Q: The target is the putative transcription factor YdeB from Bacillus subtilis.

Target sequence: MFQIGDNIVYPMHGAGIIEAIEEKEFLEEKQQYYVIRMSISNMTVMIPTSKILSSNIRPVTDILALKHIMHIFQHGESDRLLPWKQRYKINTDKIKTGEIQEGAEVVRDLMRMKKEKALNASEKKMLDNAYEFLISELEVIKGITEKQIKSFG

Starting minibinder: MRRPKDNETALAVLVQKVRPRNARELARLVRAVVRRARSLVLDNYELRGGLVIVAEVRYSPRSGEHTITVAVYEVR

Structure prediction before any mutation:
């Protein structure tokens, strides 16, 4: 059960905040909805409270876990000399988990490759998307500093 | 926006307010919200049936805004 003011993550769609819990009548059906403001877009998403537990929505990562994520991003090994198709599938699967650590690893690895040679179009799009999702979640971690967010750039 | 049928269960409603320059841009924005709504539901629910997606656009002369509302229902 989420509360007003909670930050949440929609896997593969980014972070949001629960702004309200409201009874809404859509098409003559009254239900109680979580009203969620998405940080990536100026969009409001409303989910029936009865459906939240059957979804993949999760709480945002807390500040204590962030130190581990930063360590993985800065110092983790990305020595994968696999063919491009295998690397792309692995990164795709990591993004689908919706976990911040997995997304950070994808961003780290693609940024390291970018420094060595040009990324292809699919890799550029993947990096842009994964980075946007990562930053959207980082920005809503209570206690995070701007310096910490910039350390992922 | 139409009334849901008895075998339809609401999963999500997405709302976005926009100020399109013309009808073509409005249509593009509506399609974008529909795609986002479908993707959000498919990525975040384990569905047992099909989907019905209903889009509504309302214009407010006072604000000059178009409100795009997209509701996604599971069909049992």
């Amino acid at each position: 059960m989420f509360q007003i003011g909670d930050n949440i993550v929609y896997p593969m769609h980014g972070a949001g905040i629960i702004e309200a819990i409201e009874e809404k009548e859509f098409l003559e059906e009254k239900q109680q909805y979580y009203v969620i403001r998405m940080s990536i877009s100026n969009m409001t998403v409303m989910i029936p409270t009865s459906k939240i537990l059957s979804s993949n929505i999760r709480p945002v990562t807390d500040i204590l876990a962030l130190k581990h994520i930063m360590h993985i991003f800065q110092h983790g090994e990305s020595d994968r000399l696999l063919p491009w198709k295998q690397r792309y599938k692995i990164n795709t699967d990591k993004i689908k988990t919706g976990e911040i650590q997995e997304g950070a690893e994808v961003v780290r690895d693609l940024m390291r490759m970018k420094k060595e040679k040009a990324l292809n179009a699919s890799e550029k799009k993947m990096l842009d998307n994964a980075y946007e999702f990562l930053i959207s979640e980082l920005e809503v971690i209570k206690g995070i500093t701007e310096k910490q967010i910039k350390s992922f750039g | 926006m139409r009334r849901p049928k008895d075998n339809e269960t609401a999963l999500a409603v997405l709302v976005q307010k926009v100020r399109p320059r013309n009808a073509r841009e409005l249509a593009r924005l509506v399609r974008a919200v529909v795609r986002r709504a479908r993707s959000l539901v498919l990525d975040n629910y384990e569905l047992r049936g099909g989907l019905v997606i209903v889009a509504e656009v309302r214009y407010s002369p006072r604000s000059g805004e178009h409100t795009i509302t997209v509701a996604v229902y599971e069909v049992r």

A: All effects on binding described here, like the structures behind them, are computed predictions and not laboratory measurements.

Q: Trial 1 makes P4F, L40H and D43T in the starting binder, our first template. What happens?

A: Binder P4 touches target L27, while on the binder helix L40 rests against target Y10 and V45. D43 touches target M12 and hydrogen-bonds to H13 and, through backbone, N56. The mutations are predicted to be strongly deleterious. No reliable binding arrangement emerges, so disruption of the helix contacts is only a plausible explanation.

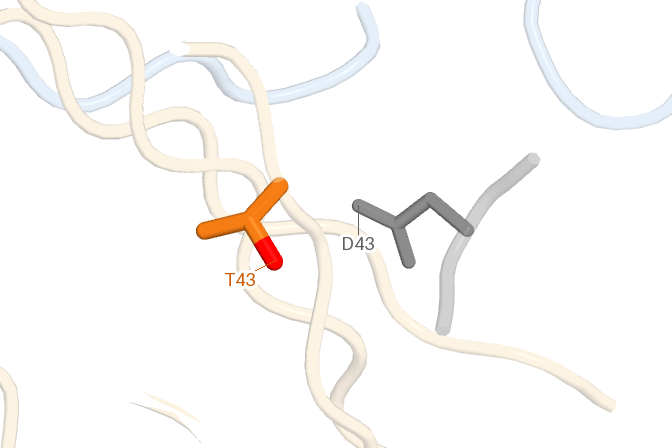
D43T, with the old binder overlaid on the new pose, has its old side chain in gray and its new one in orange; target residues, blue in close-ups, are not drawn here. The close-ups each come from a single predicted structure, whose polar contacts are dashed; the text counts only contacts that most of the models share.

Q: Trial 2 tries P4R, Q16A and Y45F. How does it fare?

A: P4 touches target L27, Q16 target M43, and Y45 target K51, S54 and S55. The set is predicted to be neutral, so the template stays. R4 and A16 make little contact, and F45 trades target K51 for I47. Binder K5 takes over from R3 in a salt bridge with target E28, perhaps offsetting the losses.

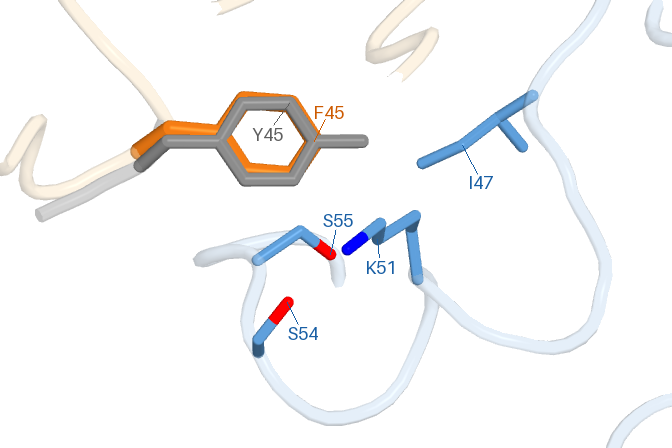
Y45F is shown with target I47, K51, S54 and S55.

Q: What about R3P, A10E, V13I and A32Y in trial 3?

A: R3 pairs with target E28, and A10 grazes target Y33 and its surroundings. V13 touches target F26 and bonds to the M46 backbone, while A32 has no stable contact. Predicted affinity rises, and this becomes the template. P3 now lies against target F26, E10 hydrogen-bonds to target Y33, Y32 reaches target M43, and I13 keeps the backbone bond. Covering these largely nonpolar side chains may help, though no mutation is isolated.

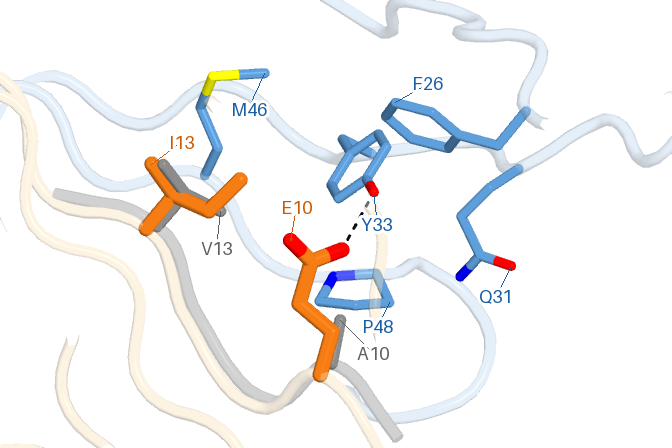
V13I and A10E appear with target F26, Q31, Y33, M46 and P48.

Q: Trial 4 introduces two acidic residues, Q16E and R36D. What follows?

A: Both old residues touch target M43, and Q16 also bonds to the backbone of target S41. Predicted affinity holds steady, and the template is kept. D36 still meets target M43, but E16 only brushes it, and binder Y32 and V33 lose it. A positive charge at 36 appears dispensable here.

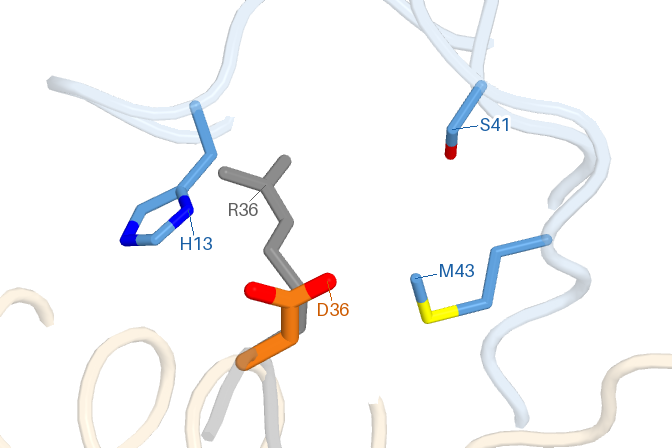
R36D is shown with target H13, S41 and M43.

Q: And trial 5, with M1L and the reversions I13V and Y32A?

A: M1 grazes target F26, I13 bonds to the target M46 backbone, and Y32 touches target M43. The calculation is indifferent, so the template stands. V13 retains the bond, L1 remains peripheral, and A32 loses contact. This suggests that the gain in trial 3 owes more to R3P or A10E.

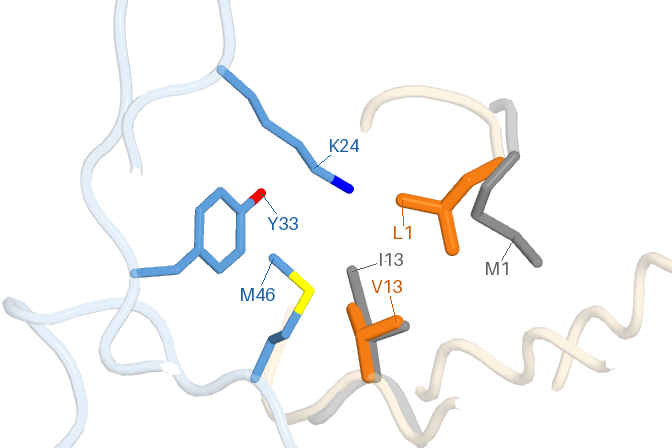
I13V and M1L appear with target K24, Y33 and M46.

Q: Trial 6 makes E10I and Y45T. What is predicted?

A: E10 hydrogen-bonds to target Y33, and Y45 touches target S55. The pair is favored by the calculation and carried forward. I10 sits against both F26 and Y33 of the target, while T45 has no lasting contact. Binder M1 and P4 also gather on target F26, and I13 meets target K24. A nonpolar cluster may suit these aromatic rings better than the hydrogen bond does.

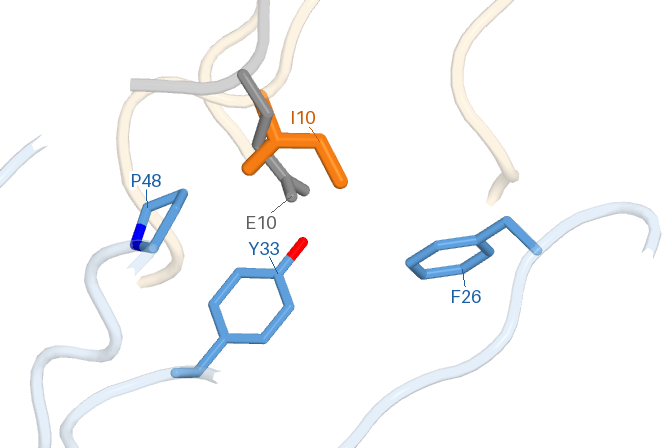
E10I is shown with target F26, Y33 and P48.

Q: How do I10E, V15I and N44A do in trial 7?

A: I10 touches target F26 and Y33, V15 bonds to the target T44 backbone, and N44 touches target Y10. Predicted affinity falls, and the mutations are dropped. E10 regains its bond to target Y33, I15 adds contact with target M46, and A44 bonds to the target N56 backbone. However, binder positions 1, 4 and 10 all leave target F26, which may contribute to the decline.

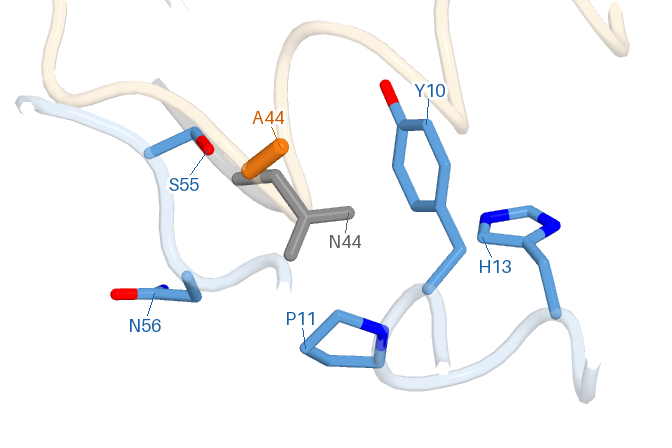
N44A appears with target Y10, P11, H13, S55 and N56.

Q: Trial 8 pairs I10E with I53L. What does that give?

A: I10 spans the same two target rings, and I53 has no regular target contact. This pair is predicted to be neutral and is not adopted. E10 bonds to target Y33, and L53 stays off the interface. The cluster on target F26 thins again, so that loss alone seems insufficient to explain trial 7.

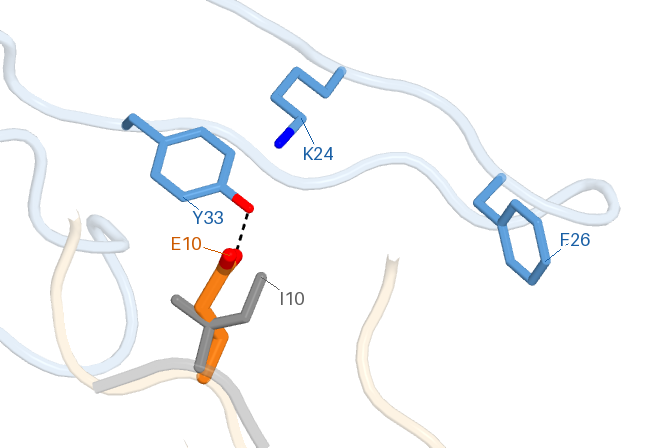
I10E is shown with target K24, F26 and Y33.

Q: Trial 9 takes just V15I and N44A. What then?

A: V15 pairs with the target T44 backbone, and N44 leans on target Y10. Predicted affinity is about unchanged, and the template remains. Both interactions survive, and A44 adds a backbone bond to target N56. The decline in trial 7 may therefore reflect small costs that show only in combination.

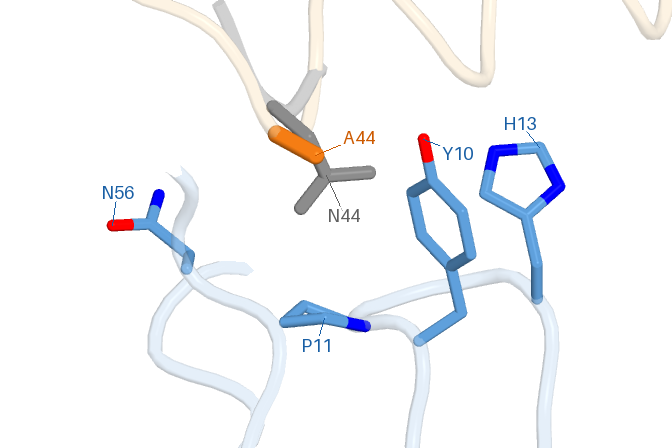
N44A appears with target Y10, P11, H13 and N56.

Q: What comes of L11G, A12W, V15S and S39T in trial 10?

A: L11 lightly touches target I47, P48 and K51, A12 grazes target M46, and S39 grazes target H13. V15 holds its backbone bond to target T44. The set is strongly disfavored by the calculation and discarded. W12 lodges against target Y10, V45 and I47, G11 bonds through backbone to target Y33, and T39 meets target H13. Binder M1 and P3 leave target F26. S15 keeps its bond, but glycine and serine may weaken the strand, and the bulky tryptophan may displace it.

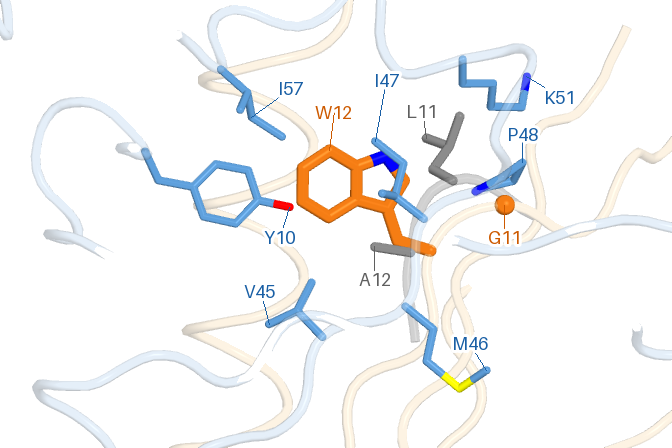
A12W and L11G are shown with target Y10, V45, M46, I47, P48, K51 and I57.

Q: Trial 11 brings M1V, P3Y, I13W and L14I. How does it compare?

A: M1 and P3 touch target F26, the I13 side chain meets target K24, and L14 lies on target M43 and V45. The combination is predicted to be deleterious, leaving the template in place. Y3 and I14 preserve their contacts, while V1 disengages. W13 spreads over target K24, F26, Y33 and M46, and binder I10 loses both rings, so the tryptophan may simply be crowding out a neighbor.

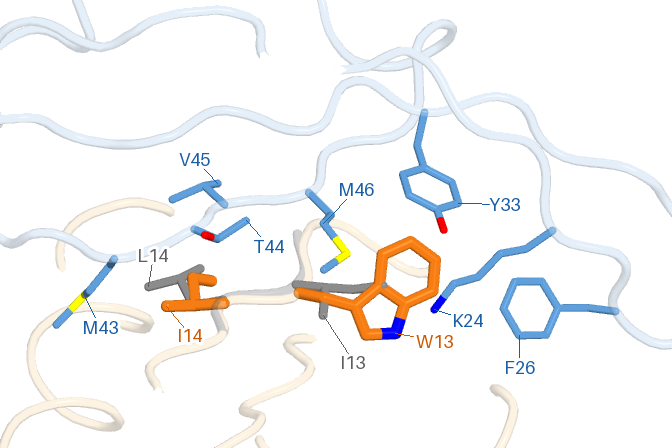
I13W and L14I appear with target K24, F26, Y33, M43, T44, V45 and M46.

Q: And P3R, P4R, I10E and Y32R in trial 12?

A: P3, P4 and I10 surround target F26, and Y32 covers target M43. Predicted affinity falls, so none is retained. E10 bonds to target Y33, but no new arginine finds a stable partner. Charged side chains probably cover these nonpolar patches poorly.

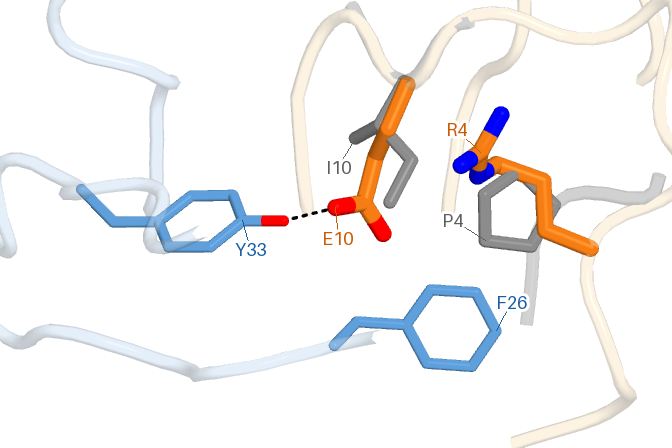
I10E and P4R are shown with target F26 and Y33.

Q: Trial 13 makes A12L, V15I and R36K. What happens?

A: A12 grazes target M46, V15 bonds to the target T44 backbone, and R36 touches target M43. The set is predicted to be beneficial and becomes the template. K36 keeps target M43 and adds a hydrogen bond to target H13, I15 gains target M46, and L12 makes only glancing contact. Since V15I brings no gain in trials 7 and 9, the lysine's bond is a plausible contributor, though it is not tested alone.

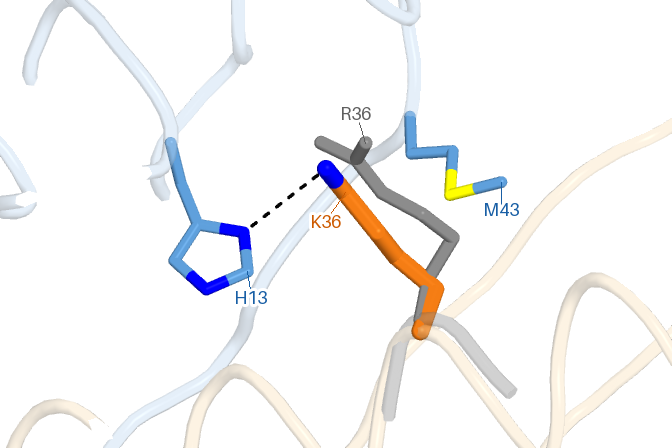
R36K appears with target H13 and M43.

Q: What do N22S and E46P do in trial 14?

A: Both are binder loop positions without consistent target contact. The predicted effect is neutral, and the template is unchanged. S22 stays clear and P46 just brushes target S54, so these sites probably matter little to the interface.

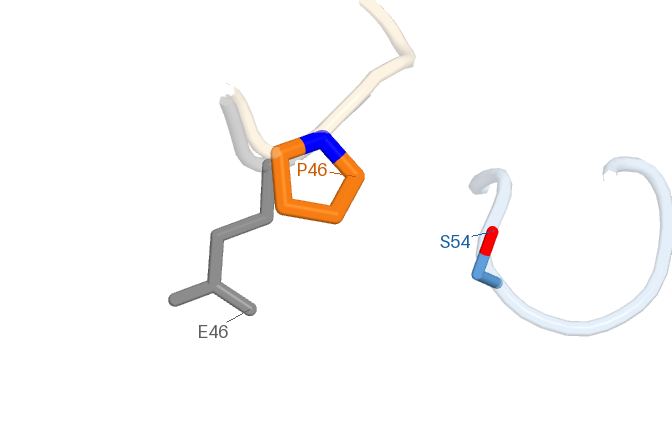
E46P is shown with target S54.

Q: Trial 15 changes the helix with Y32D, K36R and L40I. What is the result?

A: Y32 touches target M43, K36 bridges target H13 and M43, and L40 rests on target Y10 and H13. The calculation disfavors the set, which is left behind. R36 keeps the hydrogen bond and I40 keeps both partners. However, D32 loses target M43, and binder N44 loses the backbone bond it makes to target N56 in this template. Position 32 tolerates alanine in trial 5, so the cost may come from the added charge or a shifted helix.

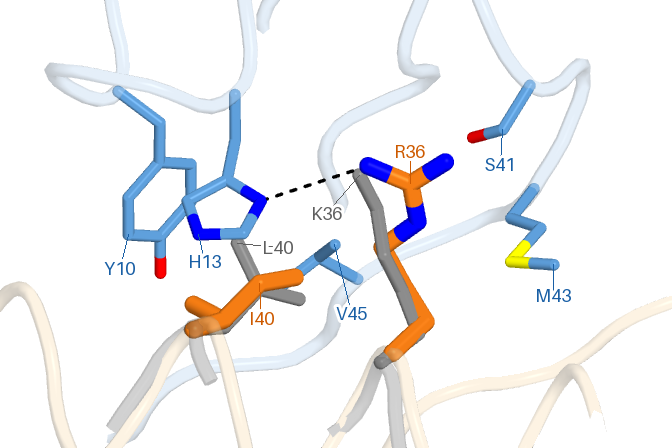
K36R and L40I appear with target Y10, H13, S41, M43 and V45.

Q: How about P3M, L14I and Q16F in trial 16?

A: P3 touches target F26, L14 target M43 and V45, and Q16 target M43. Predicted affinity stays level, and the template holds. M3 adds target L27 and F16 adds target N42, while I14 loses target V45 and binder M1 and I10 leave target F26. The gains and losses may cancel.

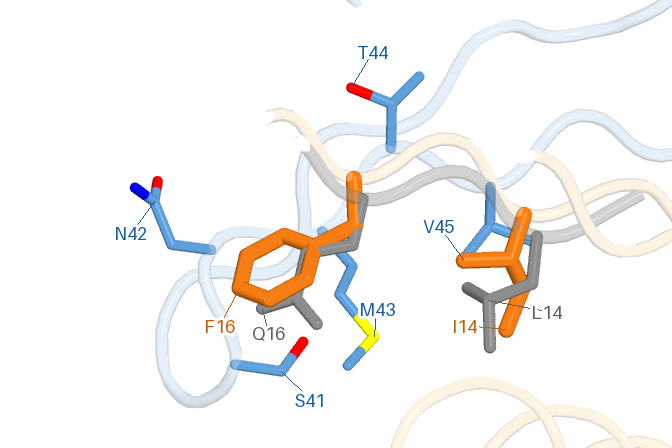
L14I and Q16F are shown with target S41, N42, M43, T44 and V45.

Q: Trial 17 tries I13L, I15T, S39L and D43L. How does it fare?

A: I13 and I15 pair with the target strand and touch its K24 and M46, respectively. S39 grazes target H13, and D43 engages target M12, H13 and N56. Predicted affinity falls sharply, and the set is rejected. The strand bonds persist, though T15 loses its packing on target M46 and L39 makes no firm contact. L43 keeps only target M12, and binder K36 also loses target H13. Stripping that histidine of polar partners is a likely cause, consistent with trial 1, although D43 never changes alone.

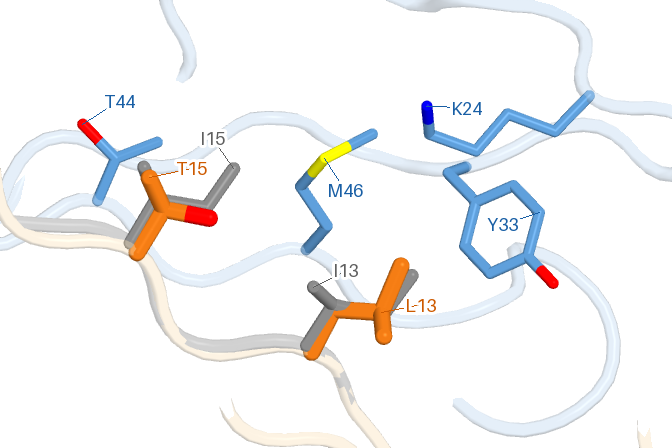
I13L and I15T appear with target K24, Y33, T44 and M46.

Q: Which design comes out best overall?

A: The template from trial 13, whose predicted binding is far better than the start's and whose interface is confidently modelled. It carries R3P, A10I, A12L, V13I, V15I, A32Y, R36K and Y45T.

Final sequence: MRPPKDNETILLILIQKVRPRNARELARLVRYVVRKARSLVLDNTELRGGLVIVAEVRYSPRSGEHTITVAVYEVR

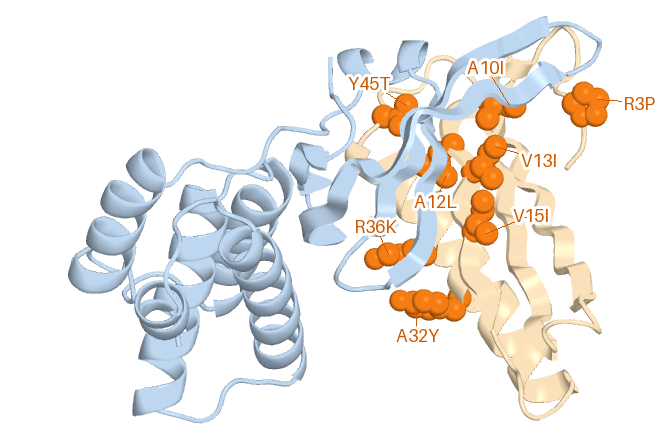
The whole final complex shows the target in pale blue and the binder in pale orange, with side chains that differ from the start as orange spheres.

Q: What does this target want from a binder?

A: The predictions favor a strand whose positions 13 and 15 pair with the backbone of target M46 and T44. Valine or isoleucine suits both, with an aliphatic residue at 14 against target M43. They also favor nonpolar cover for target F26 and Y33, supplied by binder I10 and, on F26, by M1, P3 and P4. On the binder helix, the preferred arrangement has K36 and D43 hydrogen-bonding to target H13, with L40 against target Y10 and H13. Binder positions 16, 22, 45 and 46 appear permissive.

The changes to avoid are inferred from combined mutations. The calculation disfavors designs that replace D43, load positions 3, 4, 10 and 32 with charge together, or put tryptophan at 12 or 13, glycine at 11 or a small polar residue at 15.